User: The target is a DnaB helicase-like protein from Morganellaceae: MNVYDLEMAVISGLLSGGATPDAYDVLAILPDEAFSSVHLRRVYGEIKKQALSSAIIDPFFIADAMGEERGILANLLELAKTPVWRANLKGYAEKVMRYWRVRQVTDLINRYQQELCSDF

The starting nanobody is: QVQLQESGGGSVQAGGSLRLSCVASGSISSFYSVDWYRQAPGKQRELVAGIFRPWFTLYGDFVKGRFTISRDNAKNTVYLQMDSLKPEDTAVYYCAAEKLDGGIIPYRYWGHGTQVTVSS

The predicted pose of the binder on its target:
Amino acid sequence: MNVYDLEMAVISGLLSGGATPDAYDVLAILPDEAFSSVHLRRVYGEIKKQALSSAIIDPFFIADAMGEERGILANLLELAKTPVWRANLKGYAEKVMRYWRVRQVTDLINRYQQELCSDF
Amino acid sequence: QVQLQESGGGSVQAGGSLRLSCVASGSISSFYSVDWYRQAPGKQRELVAGIFRPWFTLYGDFVKGRFTISRDNAKNTVYLQMDSLKPEDTAVYYCAAEKLDGGIIPYRYWGHGTQVTVSS
Repeated sequence: MNVYDLEMAVISGLLSGGATPDAYDVLAILPDEAFSSVHLRRVYGEIKKQALSSAIIDPFFIADAMGEERGILANLLELAKTPVWRANLKGYAEKVMRYWRVRQVTDLINRYQQELCSDF
Repeated sequence: QVQLQESGGGSVQAGGSLRLSCVASGSISSFYSVDWYRQAPGKQRELVAGIFRPWFTLYGDFVKGRFTISRDNAKNTVYLQMDSLKPEDTAVYYCAAEKLDGGIIPYRYWGHGTQVTVSS
């Protein structure tokens, strides 16, 4: 299971499970930036917005807000069908956060390497 | 290594159409996403359209149904059909594709860009 599979598992668990206590726990700890996929990050951002403002996580309302054009609802319903163990929603989110931290450290190391090499 | 080559840019009058192509040196099925970005002078680079896993498409808000992204696996090409072009669409358009390094770290490849100029 790669990082994109984990990110999709989080989105699928939120879309199929709805606005449960576990969903709010995930939303409280997992920032939008933790998603490496631009597509999934935008979906997660809208999920979070509606869950916090209206206490609803519903693919129809999310698709409507994201511009229903060109099959956004069908894409969200396909995401929601991704087979996941919803009892593991928080576990998936913790792994997504772990990979995000790996990316942050990697970016920092690469930046320092560039600075050190440019001084030589 | 992976190379991306954009083509199809040029000058067109407002209301006109252009079709951009992005050809990859490797199989485009090996990428998790292939996207089009644009950057106008003095502005930040912004997402125009993208395909994540070949079934999830997303568009920038400014597109408003005027552009269509598509892929042809047989030709190893991603297209951006741009209709009803406006002077505000004038920018350099970049193809970007994303793979995972070791299943964990996203690595993004960029093309060199193709100029699109829309005159009134």

Model: Every structure and binding outcome here is predicted, not measured.

User: Numbering each chain sequentially, the first candidate changes binder leucine 58 to tyrosine and tyrosine 59 to phenylalanine. Both originally touch target Arg42, and Leu58 also meets His39. What happens?

Model: It is a predicted loss, so the starting design remains the reference. Tyr58 keeps only target His39, and Phe59 meets Glu69. Binder Trp55 and Phe56 lose some packing, suggesting the edits disturb their neighbours.

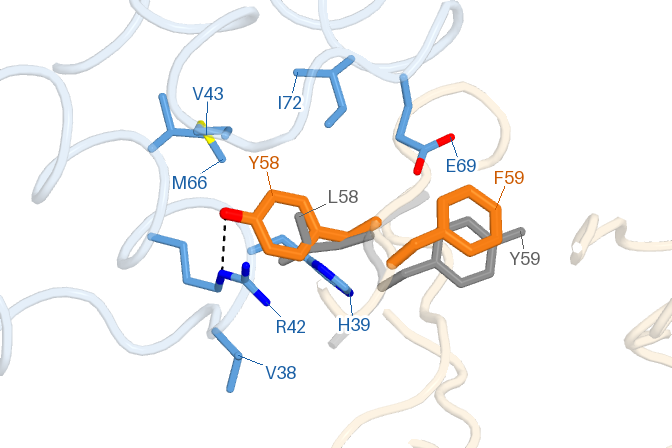
Leucine 58 to tyrosine and tyrosine 59 to phenylalanine, old side chains gray and new orange, with target His39, Arg42 and Glu69 in blue. Each close-up shows one of several predicted models, with close polar atoms joined by dashes; the text counts only contacts that most of the models share.

User: What about arginine 53 to serine with proline 106 to isoleucine? Arg53 forms a salt bridge with target Asp5; Pro106 rests against target Ser36 and Arg103.

Model: The predicted loss is large. No reliable binding arrangement emerges, so contacts cannot show which edit is responsible.

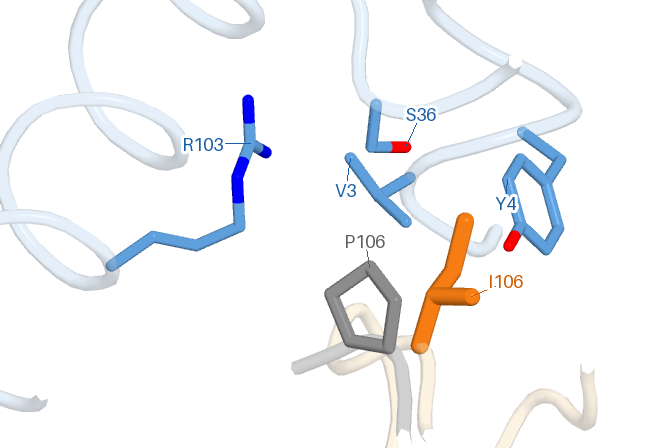
Proline 106 to isoleucine, overlaid on the reference pose near target Ser36 and Arg103.

User: And arginine 53 to lysine, at that same salt bridge, with glycine 103 to glutamate? Gly103 hydrogen-bonds to target Val3, backbone to backbone.

Model: This is predicted to boost binding and becomes the reference. Lys53 trades the bridge for packing against target Met8, Glu103 keeps its backbone bond and adds target Asn2, and binder Ile104 reaches target Val102. The added packing may outweigh the lost charge pair.

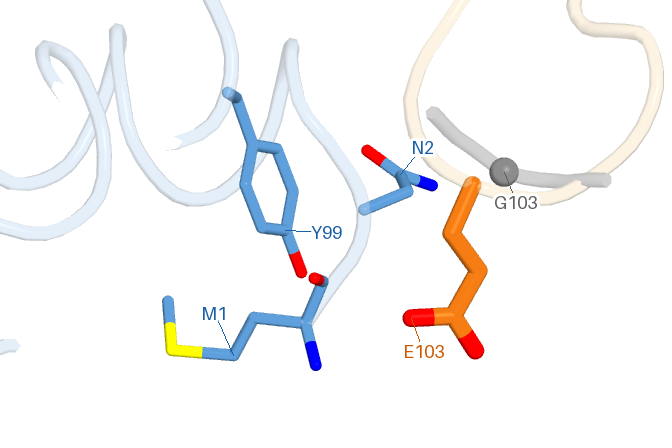
Glycine 103 to glutamate, near target Met1, Asn2 and Tyr99.

User: Next come serine 33 to alanine and threonine 57 to isoleucine. Ser33 grazes target His39, and Thr57's backbone bonds to target Asn75.

Model: Predicted binding is about unchanged, and the reference stays. Ala33 has no stable contact, while Ile57 keeps the bond, which needs no particular side chain.

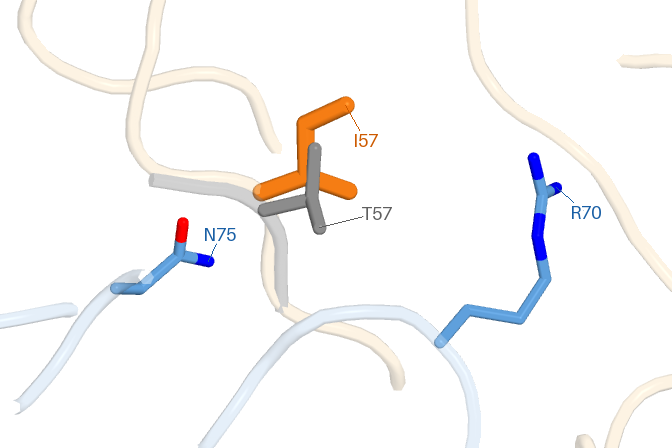
Threonine 57 to isoleucine, near target Arg70 and Asn75.

User: Suppose threonine 57 to isoleucine joins isoleucine 104 to valine and isoleucine 105 to tyrosine? On the target, Ile104 touches Tyr99 and Val102, and Ile105 touches Thr106.

Model: The prediction is level, so nothing carries forward. Positions 57 and 104 keep their partners. Tyr105 adds target Arg103 and a hydrogen bond to Asp107, so extra contacts need not mean improvement.

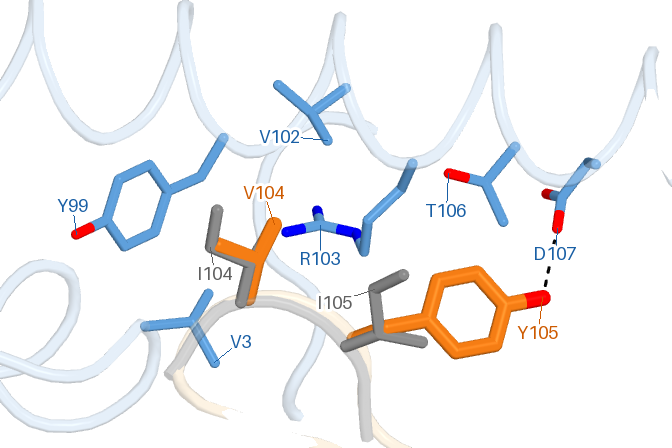
Isoleucine 104 to valine and isoleucine 105 to tyrosine, near target Tyr99, Thr106 and Asp107.

User: How about tyrosine 32 to asparagine, leucine 58 to isoleucine and isoleucine 105 to threonine? Their target partners are Asn2 and Tyr4, His39 and Arg42, and Thr106, respectively.

Model: Predicted binding holds steady, as does the reference. Asn32 keeps target Tyr4, Ile58 meets Val38 and His39, and Thr105 brushes Arg103. Target His39 loses its hydrogen bond with binder Gly50 but gains one with binder Asp35, perhaps compensating.

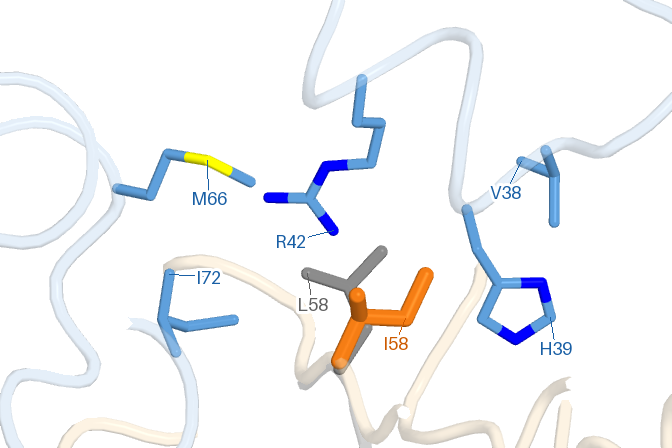
Leucine 58 to isoleucine, near target Val38, His39 and Arg42.

User: What of leucine 100 to valine with glutamate 103 to glycine? Leu100 lies against target Asn2, Val3 and Tyr4; Glu103 contacts the first two.

Model: The pair is predicted to diminish binding. Both positions lose target Asn2 while retaining their other partners, plausibly because the smaller residues cannot reach it.

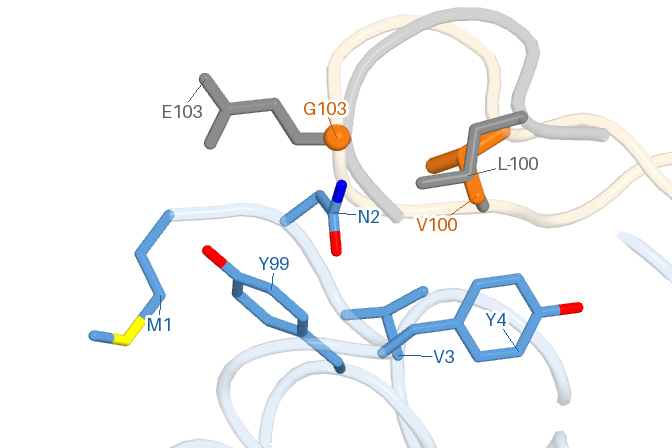
Leucine 100 to valine and glutamate 103 to glycine, near target Asn2, Val3 and Tyr4.

User: And glycine 50 to asparagine with leucine 58 to glutamine? Gly50's backbone bonds to target His39, which Leu58 touches along with Arg42.

Model: That gives a large predicted loss. Gln58 hydrogen-bonds to both target residues, but Asn50 has no lasting contact and binder Trp55 leaves target Asn75. Crowding at 50 or polarity at 58 could be the cost.

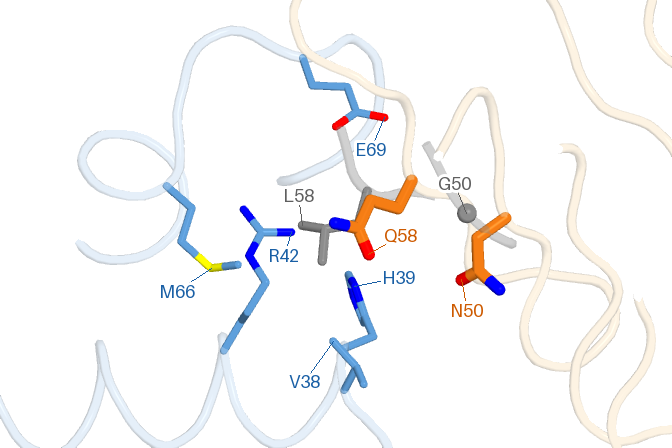
Glycine 50 to asparagine and leucine 58 to glutamine, near target His39 and Arg42.

User: Consider tyrosine 32 to histidine with leucine 100 to phenylalanine. Both original residues contact target Asn2 and Tyr4, and Leu100 also meets Val3.

Model: These are predicted to diminish binding sharply. His32 loses the hydrogen bond to target Asn2, and Phe100 spreads onto target Ser36 and Ser37. Binder Phe52 loses target Tyr4 and Ser37, so the new ring may be displacing it.

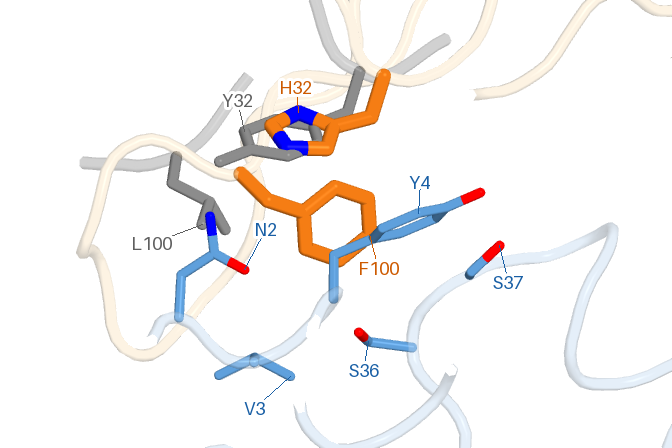
Tyrosine 32 to histidine and leucine 100 to phenylalanine, near target Asn2, Tyr4 and Ser37.

User: What follows from glycine 50 to isoleucine, phenylalanine 56 to leucine and tyrosine 59 to arginine? On the target, Gly50 bonds to His39, Tyr59 skims Arg42, and Phe56 nestles among His39, Val43, Ile72, Asn75 and Leu79.

Model: A large predicted loss follows, with no dependable placement of the nanobody. Bulk at 50 or removal of the ring at 56 might explain it, though no edit is isolated.

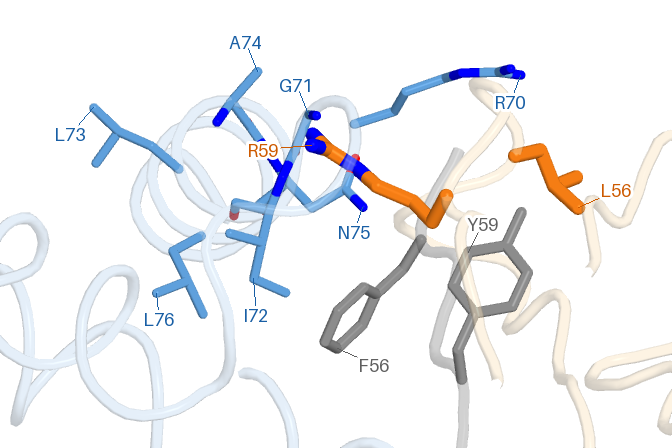
Phenylalanine 56 to leucine and tyrosine 59 to arginine, overlaid on the reference pose near target Ile72 and Asn75.

User: And isoleucine 51 to valine with phenylalanine 56 to asparagine? Ile51 only grazes target His39, while Phe56 occupies that same patch.

Model: Again the predicted loss is large and the pose uncertain. Small, polar asparagine probably cannot cover this largely hydrophobic surface.

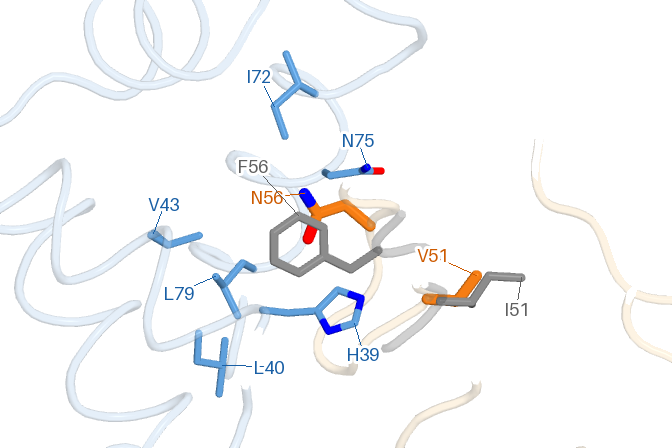
Isoleucine 51 to valine and phenylalanine 56 to asparagine, overlaid on the reference pose near target His39, Val43 and Leu79.

User: What about phenylalanine 56 to methionine there, plus leucine 100 to glutamate, where leucine meets target Asn2, Val3 and Tyr4?

Model: This is predicted to diminish binding greatly, leaving no convincing complex. Flexible methionine may be a poor substitute for a flat ring, and a charge at 100 may disrupt packing.

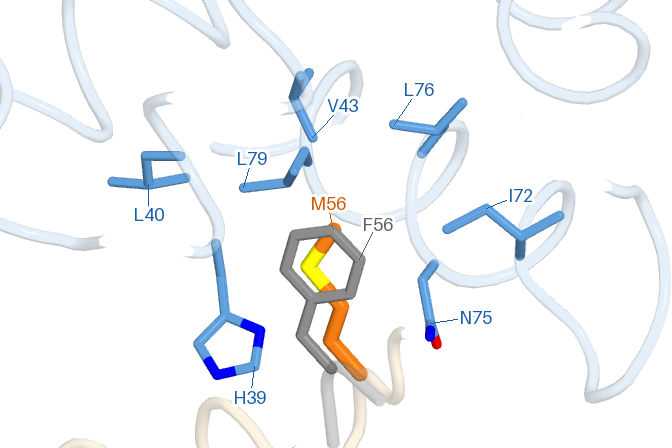
Phenylalanine 56 to methionine, with target His39, Val43 and Leu79.

User: Take isoleucine 51 to glutamine with proline 106 to tryptophan. Ile51 brushes target His39, and Pro106 now touches target Tyr4.

Model: The result is a predicted loss. Gln51's backbone bonds to target His39, and Trp106 adds a hydrogen bond to target Ser36. However, binder Leu100 loses target Val3, possibly because tryptophan's bulk shifts the loop.

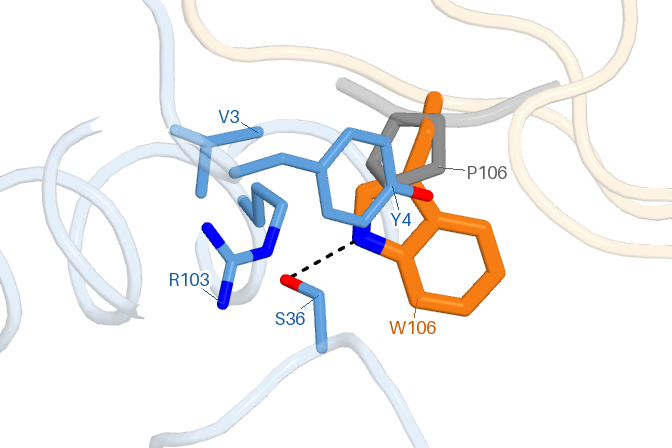
Proline 106 to tryptophan, near target Tyr4 and Ser36.

User: How do aspartate 101 to leucine and glycine 102 to asparagine fare? Neither original residue, both in CDR3, consistently touches the target.

Model: They bring a predicted gain and enter the reference. Neither new residue makes stable contact, and binder Leu100 and Pro106 lose target Val3 and Tyr4, respectively. The contacts do not explain this result.

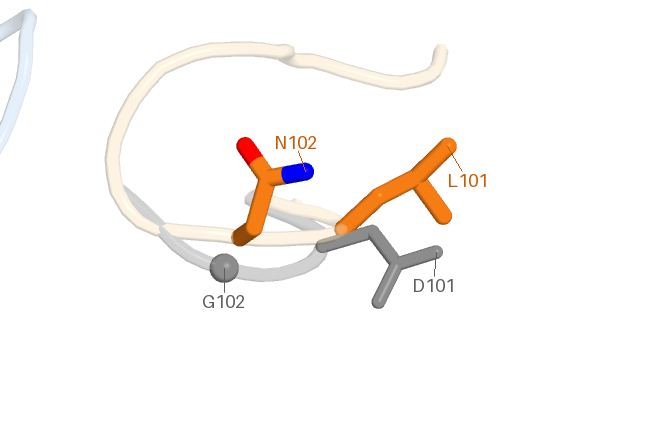
Aspartate 101 to leucine and glycine 102 to asparagine, with no target residue close enough to draw.

User: And threonine 57 to isoleucine with tyrosine 107 to isoleucine? Thr57 bonds to target Asn75; Tyr107 has no regular partner.

Model: This candidate is a predicted loss. Ile57 keeps the backbone bond, Ile107 makes no stable contact, and binder Lys53 gains a salt bridge to target Asp5, leaving the cause unclear.

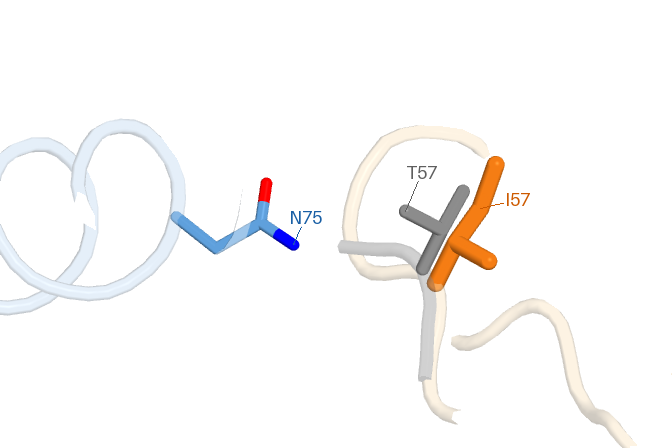
Threonine 57 to isoleucine, beside target Asn75.

User: What if valine 34 to leucine and proline 54 to glycine accompany threonine 57 to isoleucine? Only Thr57 has a steady target partner, Asn75.

Model: Together they are predicted to boost binding, making a new reference. Their own contacts are unchanged, but binder Phe56 gains a backbone hydrogen bond to target His39. Glycine may let CDR2 settle differently, though the credit belongs to the set.

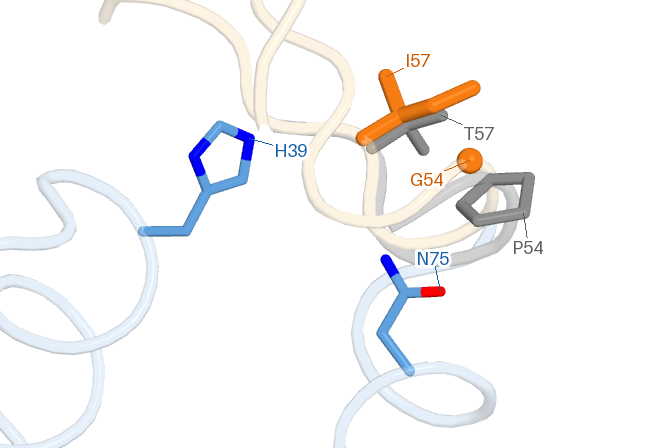
Proline 54 to glycine and threonine 57 to isoleucine, near target His39 and Asn75.

User: Next are serine 33 to aspartate, glycine 50 to glutamate and leucine 58 to methionine. All three originals contact target His39, Ser33 only faintly, and Leu58 also meets Arg42.

Model: The predicted loss is large. Glu50 and Met58 touch target His39, but binder Phe52 and Phe56 lose it, and Asp33 has no steady partner. A side chain at 50 may push that histidine away from the rings.

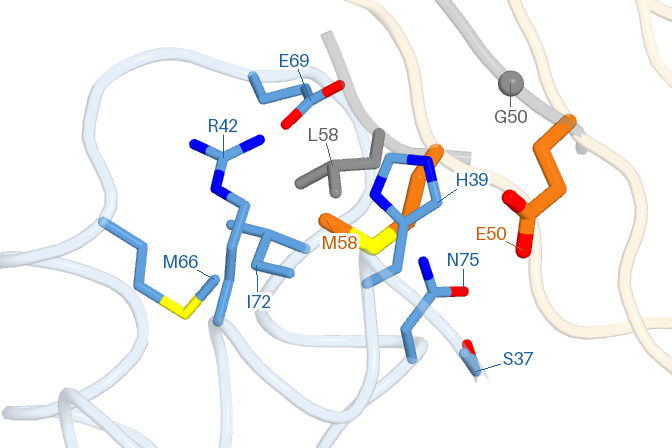
Glycine 50 to glutamate and leucine 58 to methionine, near target His39 and Arg42.

User: What about serine 33 to alanine with tyrosine 107 to isoleucine? Ser33 skims target His39, and Tyr107 lacks a stable contact.

Model: Predicted binding is similar, so the reference stands. Neither new residue engages the target, and new bonds elsewhere, to target Asp5 and Arg70, bring no evident benefit.

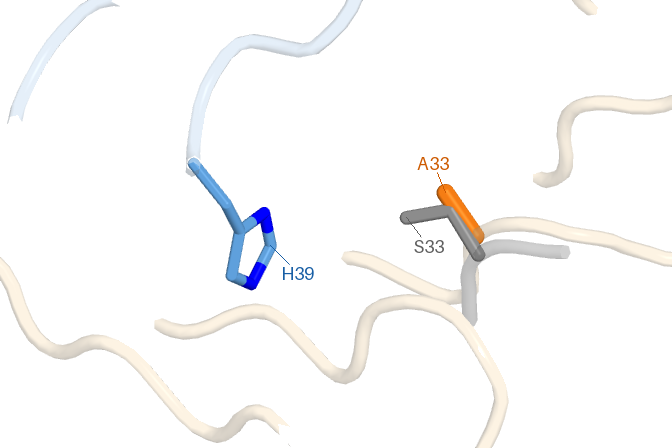
Serine 33 to alanine, beside target His39.

User: And that same serine 33 to alanine edit with serine 29 to leucine? Ser29 has no consistent target partner.

Model: There is no clear predicted change, probably because neither new residue holds the target. Binder Glu103 adds a hydrogen bond to the backbone of target Asn2, but the reference stays.

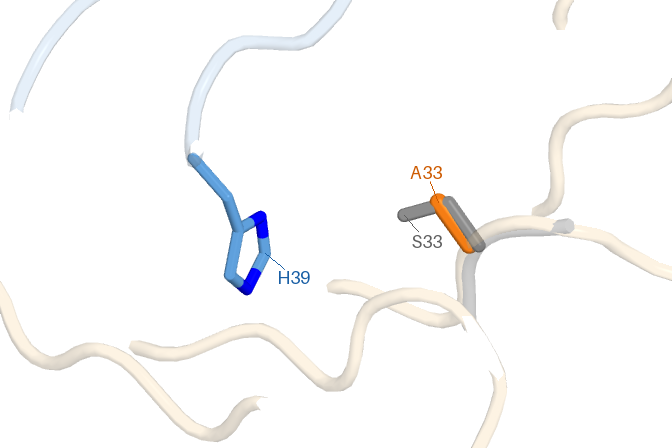
Serine 33 to alanine, with target His39.

User: Which design is best overall, and what does this target want?

Model: The best, a large predicted gain over the start, carries Leu34, Lys53, Gly54, Ile57, Leu101, Asn102 and Glu103: QVQLQESGGGSVQAGGSLRLSCVASGSISSFYSLDWYRQAPGKQRELVAGIFKGWFILYGDFVKGRFTISRDNAKNTVYLQMDSLKPEDTAVYYCAAEKLLNEIIPYRYWGHGTQVTVSS

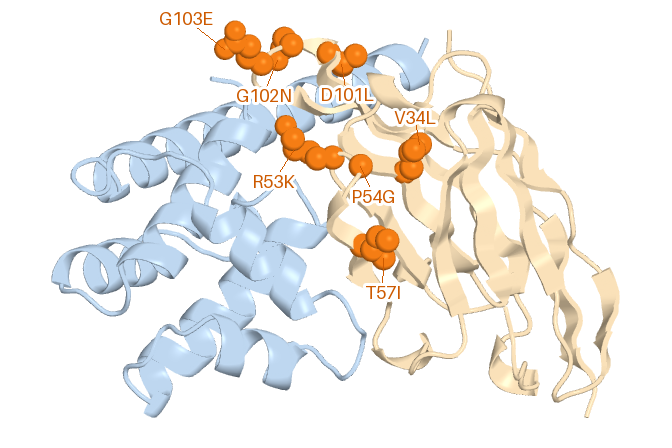
The final complex, target pale blue and binder pale orange, with side chains that differ from the start as orange spheres.

The predictions favor an aromatic CDR2. Binder Phe52 spans target Tyr4, Met8, His39 and Leu40, Trp55 covers target Asn75, Glu78 and Leu79, and Phe56 sits among target His39, Val43 and Leu79. Around these rings, they favor glycine at 50 and a branched hydrophobic residue at 58, with binder Asp61 pairing with target Arg42.

At the target's N-terminus, they favor binder Tyr32 and Glu98 for hydrogen bonds, medium-sized, nonpolar Leu100 for packing, and Glu103 reaching target Asn2. Binder Ile104 adds hydrophobic contact with target Tyr99 and Val102, while position 105 tolerates variety.

They disfavor side chains at 50 and replacing Phe56, Leu100 or Pro106, although each warning rests on combined edits. Preserving the existing packing appears to matter more than adding hydrogen bonds.